Q: The target is the protein-export protein SecB from Alphaproteobacteria, possibly a single domain of it: MADDQNAQSENNEGGAAPQTPPQTPAEPPYQIIMQYVKDFSFENPGAPGIFTSGAAPQTAINLDVTSQPLGGRDIEVTLKIDAQAAVDGKAVYILELAYSAVVRVGNVPKEALNALVLVEVPRMLFPFAREIVSSTTRNGGYSSLLLAPFDFVQLYRRHMEQAQKAGGDAAVAQPEAADTAQA
The binder to be changed is a 66-residue minibinder: QTISISAVLFVDEDGEARLVQHAPAHADPAARRESYREGIAILEQYDSPDARLAREYLRRKIAELQ

A model of the two together, with the target as the first chain:
Amino acid sequence: MADDQNAQSENNEGGAAPQTPPQTPAEPPYQIIMQYVKDFSFENPGAPGIFTSGAAPQTAINLDVTSQPLGGRDIEVTLKIDAQAAVDGKAVYILELAYSAVVRVGNVPKEALNALVLVEVPRMLFPFAREIVSSTTRNGGYSSLLLAPFDFVQLYRRHMEQAQKAGGDAAVAQPEAADTAQA
Amino acid sequence: QTISISAVLFVDEDGEARLVQHAPAHADPAARRESYREGIAILEQYDSPDARLAREYLRRKIAELQ
């Protein structure tokens, strides 16, 4: 009758930790299978001379979010952060970090896939990348470079706006998904 | 399918955080070069040391293209 449903519900509820989701994961929109530093470099050509000058470096930060299909339902999403610091046009440090996750995607519509890859996964990875950037620059002898919380929703919204304009402006138009008014 | 967004972040002369989107690394080299040039042109509207460093970053990306 409903014994299997009740037993599984009771097991989940009886676990004394009611935050546990249902035992049948019939379809979270995605799962993080693993996450890792994919690539990392730090160069510190300003050391040690910069430490005696008292100068505060200027910084430029480049952020990339990319995905790469891995076969089946798996996608590698990579958050790449390039940070350069310079004084008077000379680099004092260069940091390059690629921080990745393997994401297993459920059955989601195409627009949900784009938001997953460009917003949700990068947002989840960002604190880990932020910590690595902060600790690495501190260990480099500088005041830590602490990346501000990044608004991946706003970046995604600008990306979607550019896809709409590409119909009249640039040749980077998204195909039909950007054109769907009724969803 | 490869989905990506790329942006350079900088602080303007008023201390405000800004960004300039550009083509991702997997895009066609000609499209990448043009987007970096466009980004440099946008950044020339700002008069801050961080904006100048961001322009130098994009110039280096251009030089890395064949």
Each effect discussed here is judged by an interface score from a structure prediction model, so structures and outcomes alike are computed, not measured. How would you characterise the impact of Ile3→Trp with Ser6→Arg on the bound state?

A: Strongly destabilised, in the prediction, so the parent sequence stays as it is. Both residues sit on the binder's first strand. Ile3 hydrogen-bonds through its backbone with target Ser67 and rests its side chain on Asn114, Val117 and Leu118; Ser6 hydrogen-bonds to target Asp64. With the changes, the model finds no placement it trusts, so no new contacts can be read. Both new side chains are much larger, which may be too much for this strand, but the pair can't be separated.

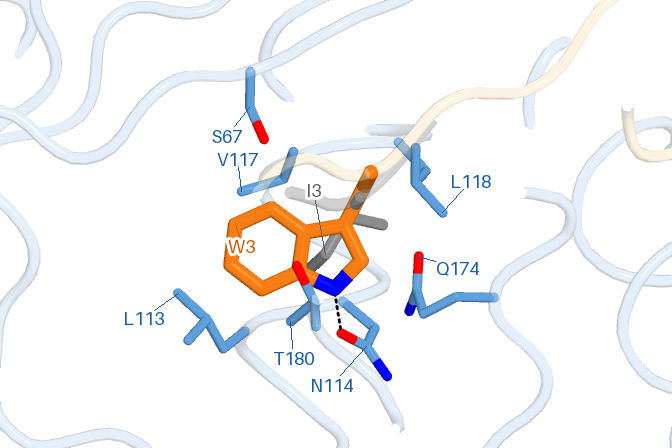
Ile3→Trp near target Ser67, Asn114, Val117 and Leu118, with the old side chain gray, the new one orange and the target's residues blue. Here and below, any dashes link polar atoms that lie close in one sampled model; the description keeps to bonds found in a majority of the models.

Q: Up, down, or flat: predicted binding after Ile3→Tyr and Ala7→Ser?

A: Down, and by a lot. Ile3 has the contacts just described, and Ala7, further along the same strand, pairs backbone to backbone with target Leu63. The variant's pose is too uncertain to show what replaces them. Tyr is bulkier and more polar than Ile, which may suit the greasy contact with Val117 and Leu118 poorly. Ala7→Ser could also contribute. Neither change is kept.

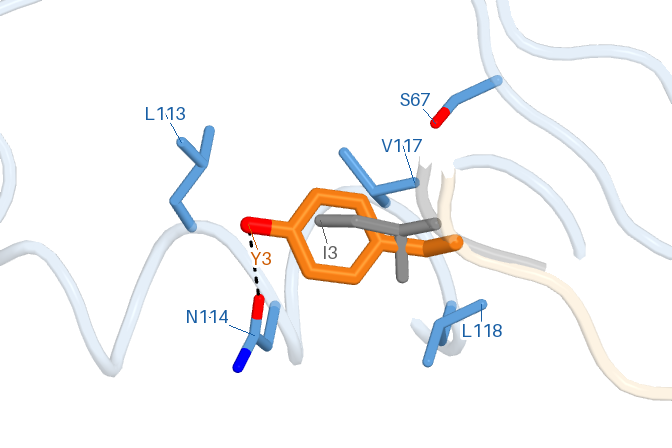
Ile3→Tyr beside target Ser67, Asn114, Val117 and Leu118.

Q: Does combining Ser4→Met, Ser6→Tyr, Gln21→Leu and Leu53→Arg disrupt the binder's association with the target?

A: Yes, the model expects severe disruption. In the parent sequence, Ser4 lies against target Thr66, Ser6 bonds to Asp64, and Gln21 on the second strand touches Leu155. Leu53, on the second helix, covers Gln58, Thr59, Ala60 and Ala86. None of the replacements can be placed reliably. One plausible problem is putting Arg's charge where Leu53 meets alanines, but four changes arrive together and no single one can be blamed. The parent sequence is unchanged.

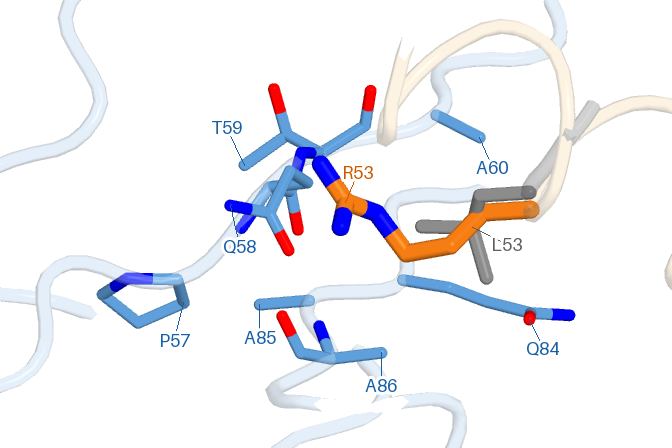
Leu53→Arg laid onto the earlier design's pose, near target Gln58, Thr59, Ala60, Gln84, Ala85 and Ala86.

Q: True or false: with Val8→Met and Asp50→Asn, the binder is no longer predicted to bind the target as well as the parent sequence.

A: False; it is predicted to bind better. Val8, on the first strand, only grazes target Ile61 and Asn62, whereas Met8 settles against both. Asn50, on the second helix, keeps the side-chain hydrogen bond that Asp50 makes to the backbone of Thr59. Met's longer side chain probably explains the fuller contact, though the gain belongs to the pair. Both changes join the parent sequence.

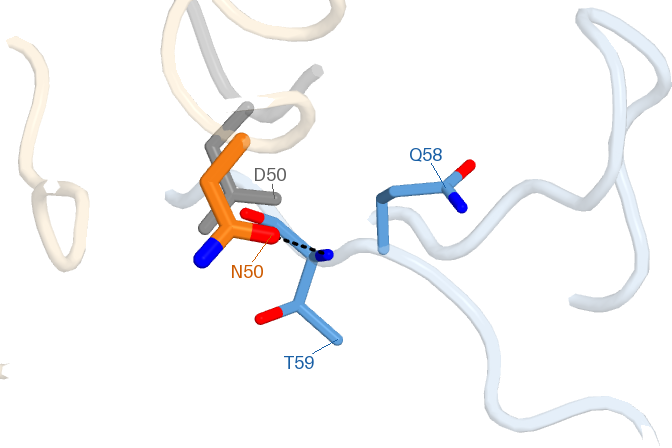
Asp50→Asn beside target Gln58 and Thr59.

Q: What verdict would you give Ala7→Leu plus Glu38→Ala for binding the target?

A: Unfavourable; predicted binding goes down, though not drastically. Leu7 keeps the backbone pairing with target Leu63 and adds side-chain contact with Leu63, Phe150 and Leu155. Position 38, on the first helix, merely brushes Val172 before and after. Elsewhere, the binder's Leu9 loses Leu63, Gln21 loses Leu155, and Lys61 comes near target Lys80, a like charge. The larger Leu7 may be crowding its neighbours, so more contact at one position need not help the whole. Neither change is kept.

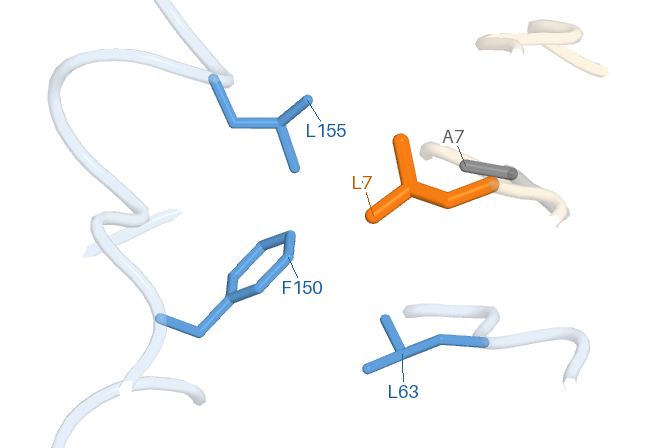
Ala7→Leu among target Leu63, Phe150 and Leu155.

Q: How would you characterise the impact of Ala7→Phe with Leu9→Ile on the bound state?

A: Destabilised, according to the model, and the parent sequence stands. Phe7 retains the backbone bond with target Leu63 and reaches Leu155. Ile9 retains everything Leu9 has: the backbone pairing with Ile61 and contact with Ile61, Leu63 and Phe150. Nearby, the binder's Ile5 trades Leu155 for Val65, and Gln21 trades its contact with Leu155 for a hydrogen bond to His159. Phe's bulk may be displacing these neighbours from Leu155, but the changes are not tested apart.

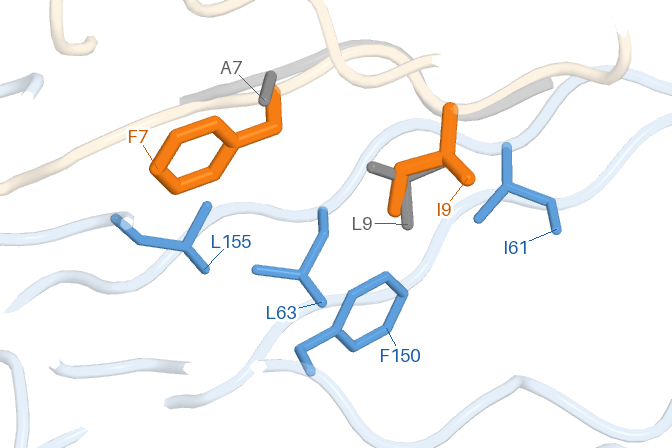
Leu9→Ile and Ala7→Phe near target Ile61, Leu63, Phe150 and Leu155.

Q: Up, down, or flat: predicted binding after Ile42→Val and Leu53→Tyr?

A: Down, steeply. On the first helix, Ile42 touches target Pro175, and the shorter Val42 has no lasting contact. On the second, Tyr53 still meets Ala60, Gln84, Ala85 and Ala86 but gives up Gln58 and Thr59. The binder's Ile3 also loses Asn114. Tyr's rigid ring may fit this surface less well than flexible Leu. The parent sequence keeps Ile42 and Leu53.

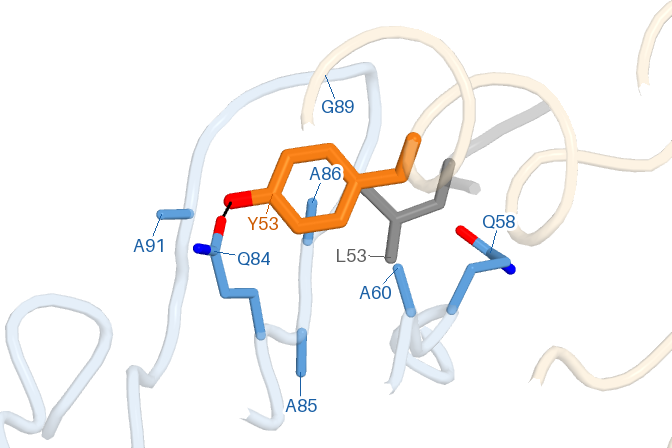
Leu53→Tyr against target Gln58, Ala60, Gln84, Ala85 and Ala86.

Q: Does Ser6→Ala together with Ala54→Trp disrupt the binder's association with the target?

A: Yes, very strongly in the prediction. Ser6 hydrogen-bonds to target Asp64, while Ala54, on the second helix, just skims Ala60. The modelled complex is too unsure to give new contacts. Ala has no hydroxyl with which to replace the bond to Asp64, and Trp is far larger than the Ala it replaces; either could matter. Both changes are dropped.

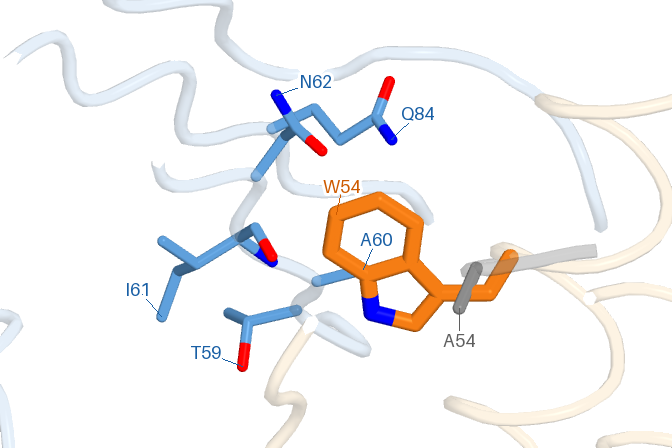
Ala54→Trp laid onto the earlier design's pose, near target Thr59, Ala60, Ile61, Asn62 and Gln84.

Q: True or false: with Leu9→Asp and Asn50→His, the binder is no longer predicted to bind the target as well as the parent sequence.

A: True; it is predicted to bind far less well. Leu9 pairs its backbone with target Ile61 and lies on Ile61, Leu63 and Phe150, and Asn50 bonds to the backbone of Thr59. Neither new residue has a dependable position in the model. A negative charge is a poor match for that oily group around position 9, a likely part of the trouble, although His50 may share it. The parent sequence stays put.

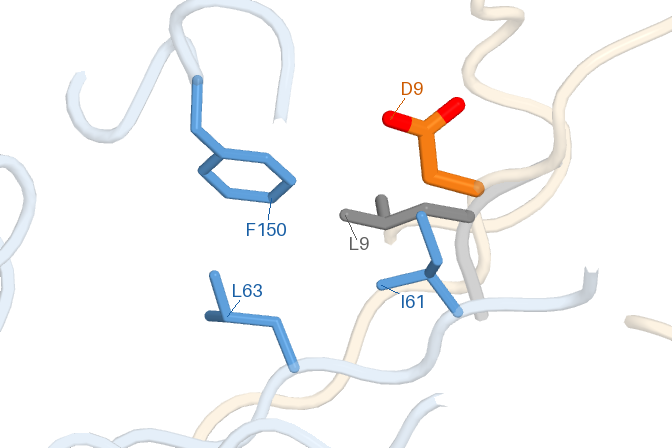
Leu9→Asp facing target Ile61, Leu63 and Phe150.

Q: What verdict would you give Ser6→Arg plus Ala54→Lys for binding the target?

A: Unfavourable; predicted binding falls sharply. The starting contacts are Ser6's hydrogen bond to target Asp64 and Ala54's slight touch on Ala60. What the new side chains do is unclear, because the model commits to no arrangement. Opposite charges attract, so Arg near Asp64 might look promising, yet that does not rescue this variant. Arg's length may be the obstacle, with Lys54 an equally possible culprit. Nothing carries forward.

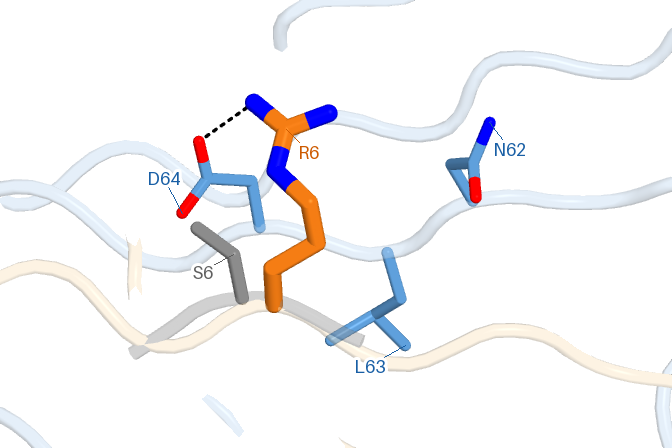
Ser6→Arg near target Asn62, Leu63 and Asp64.

Q: How would you characterise the impact of Glu38→Ser with Leu53→Phe on the bound state?

A: Heavily destabilised, by the model's reckoning. Ser38 loses Glu38's faint touch on target Val172. Phe53 keeps Gln58, Thr59, Ala60, Gln84 and Ala86 but loses Ala85. The whole binder shifts, and its Tyr57 gains Ala60 while losing a hydrogen bond to Asp82. Phe's bulk may contribute to that shift, though Ser38 is present too. Both changes are discarded.

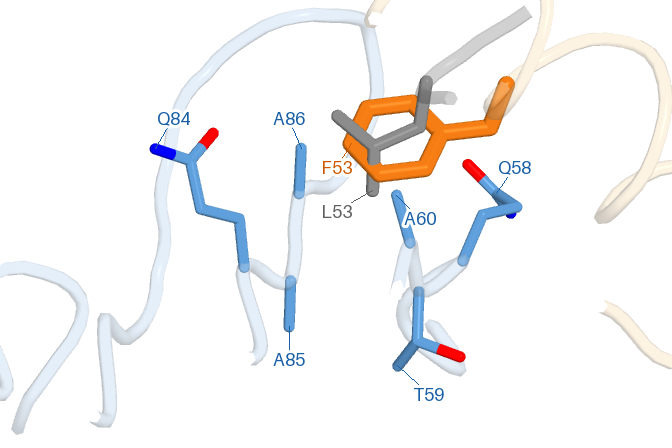
Leu53→Phe over target Gln58, Thr59, Ala60, Gln84, Ala85 and Ala86.

Q: Up, down, or flat: predicted binding after Arg18→Pro and Ala54→Ser?

A: Down, by a large margin. Arg18, on the second strand, has no stable contact with the target, and Ala54 scarcely meets Ala60, so lost contacts don't explain the result. The variant's own pose can't be relied on. Proline lacks a backbone N–H and often disturbs strands, so the binder's own fold may suffer. The parent sequence remains in place.

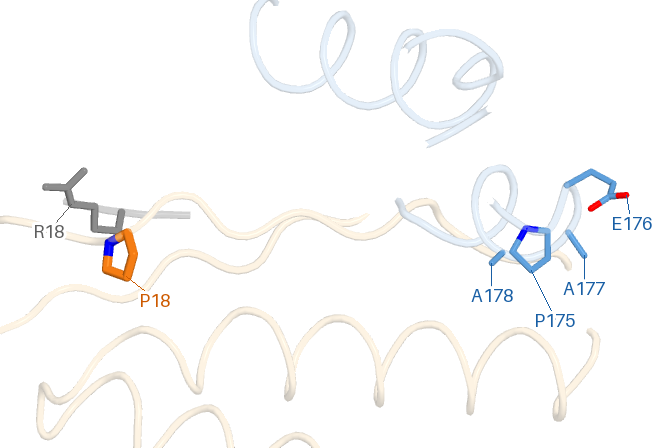
Arg18→Pro near target Pro175, Glu176, Ala177 and Ala178.

Q: Does Ile5→Met together with Asp14→Asn disrupt the binder's association with the target?

A: No, association is predicted to be promoted. Met5, on the first strand, keeps the backbone pairing with target Val65 and the contacts with Leu118, Leu155, Tyr156 and His159, and also lies against Val65's side. Position 14, in a loop, has no steady contact either way. Met's flexible, nonpolar chain seems to suit this greasy patch, though the two changes are scored together. Both enter the parent sequence.

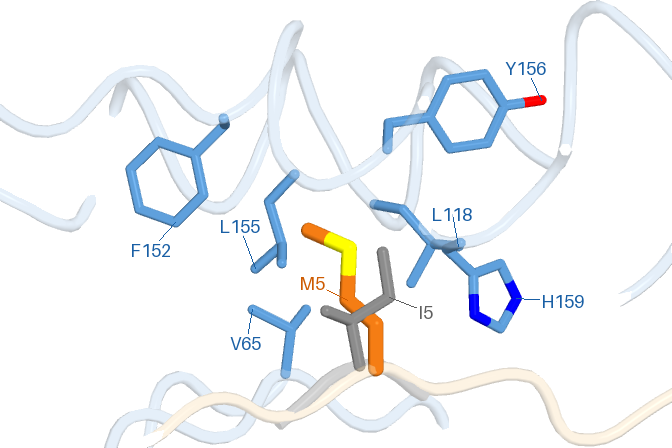
Ile5→Met among target Val65, Leu118, Phe152, Leu155, Tyr156 and His159.

Q: True or false: with Gln1→Gly and Ile3→Val, the binder is no longer predicted to bind the target as well as the parent sequence.

A: False; the model favors it over the parent sequence. Gln1 grazes target Ser67 and Pro69, while Gly1 makes a backbone hydrogen bond to Asp179. Val3 keeps its backbone-to-backbone bond with Ser67 and its hold on Leu118, but exchanges a second backbone bond to Ser67 and contact with Asn114 and Val117 for Ala171, Val172 and Ala173. The pose shifts, and the binder's Tyr57 no longer lies against Asp82. Val's smaller size may ease the rearrangement. Both changes are carried forward.

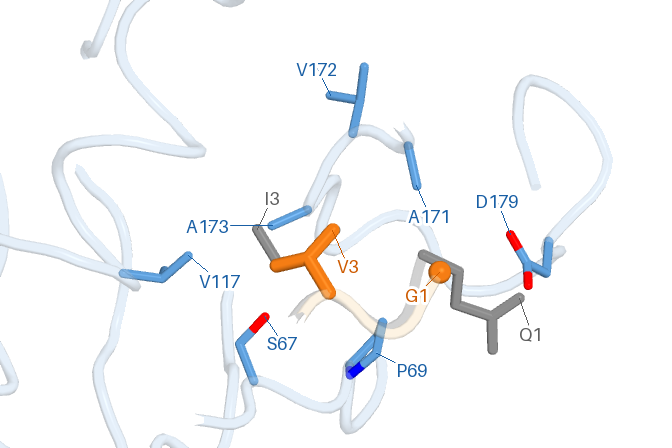
Ile3→Val and Gln1→Gly near target Ser67, Val117, Ala171, Val172, Ala173 and Asp179.

Q: What verdict would you give Met8→Leu plus Leu9→Pro for binding the target?

A: Unfavourable; predicted binding drops severely. Leu8 touches target Asn62 just as Met8 does. Pro9 still meets Ile61 and Phe150 but loses Leu63 and the backbone pairing with Ile61. On the second helix, the binder's Leu53 lets go of Ala85 and Ala86. Proline's missing N–H fits the lost pairing, and is a likely cause of at least part of the fall. The parent sequence keeps Met8 and Leu9.

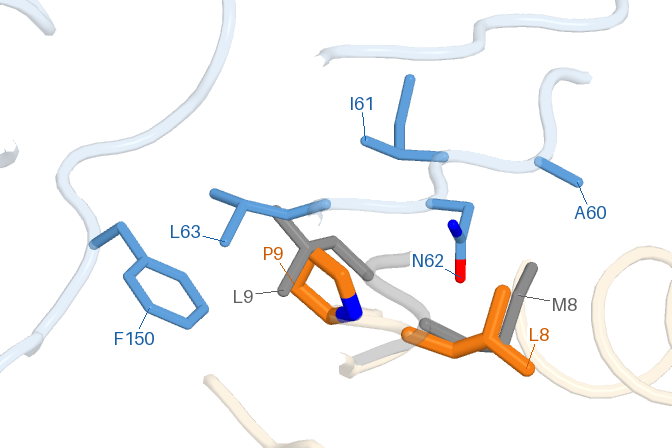
Leu9→Pro and Met8→Leu beside target Ala60, Ile61, Asn62, Leu63 and Phe150.

Q: How would you characterise the impact of Leu9→Ile, Leu19→Val, Ala25→Pro and Ala31→Thr on the bound state?

A: Stabilised, in the prediction, and all four changes are adopted. Ile9 reproduces Leu9's contacts with target Ile61, Leu63 and Phe150. On the second strand, Val19 keeps Phe150 and a backbone bond to Arg158 but loses side-chain contact with Leu155 and Arg158. Pro25, in a loop, now rests on Asp64, which Ala25 only brushes. Thr31 has no steady contact, like Ala31. Elsewhere, the binder's Val3 gains Val117 and Tyr57 regains Asp82. The contacts are mixed, so they don't show which change helps.

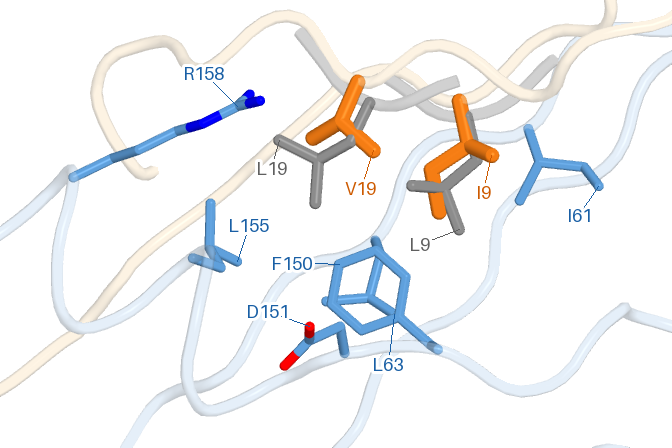
Leu9→Ile and Leu19→Val near target Ile61, Leu63, Phe150, Leu155 and Arg158.

Q: Which design ends up best?

A: That last variant, predicted to bind far better than the starting binder. It carries Gln1→Gly, Ile3→Val, Ile5→Met, Val8→Met, Leu9→Ile, Asp14→Asn, Leu19→Val, Ala25→Pro, Ala31→Thr and Asp50→Asn: GTVSMSAMIFVDENGEARVVQHAPPHADPATRRESYREGIAILEQYDSPNARLAREYLRRKIAELQ

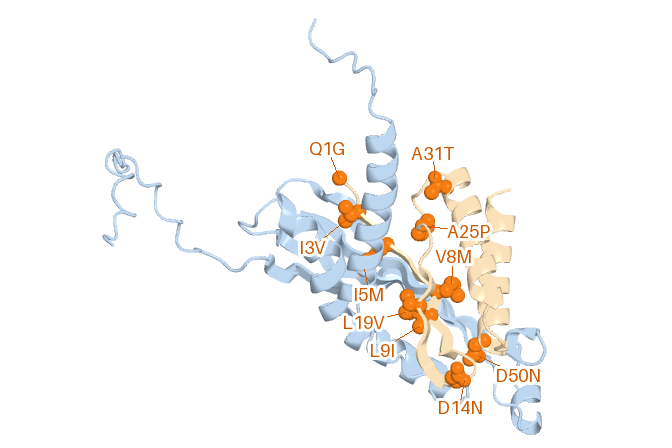
The whole final complex, with the target pale blue, the binder pale orange and the side chains that differ from the start shown as orange spheres.

Q: What does this target want from a binder?

A: The predictions favor a first strand that pairs its backbone with target residues Ile61 to Ser67, through positions 3, 5, 7 and 9. Position 3 suits a modest aliphatic side chain, Ile or Val; variants with Trp or Tyr there fare badly. Position 5 takes Ile or Met, and position 9 takes Leu or Ile, all nonpolar. Asp and Pro at position 9 are best avoided. Position 7 is safest as Ala, since variants with Ser, Leu or Phe all lose, and Met at position 8 adds contact with the target.

Ser6 is worth keeping for its bond to Asp64: Arg, Tyr and Ala all appear in losing variants, though never alone. On the second helix, Leu53 belongs over Thr59, Ala60 and Ala86, and variants with Arg, Tyr or Phe there do much worse. Asn50 holds the Thr59 backbone, as Asp can. Tyr57, bonding to Asn62 and Asp82, and Arg60, bonding to Gln84, are never changed, so keeping them is sensible but untested. Ala54 is also best left alone, with the same caution about paired changes.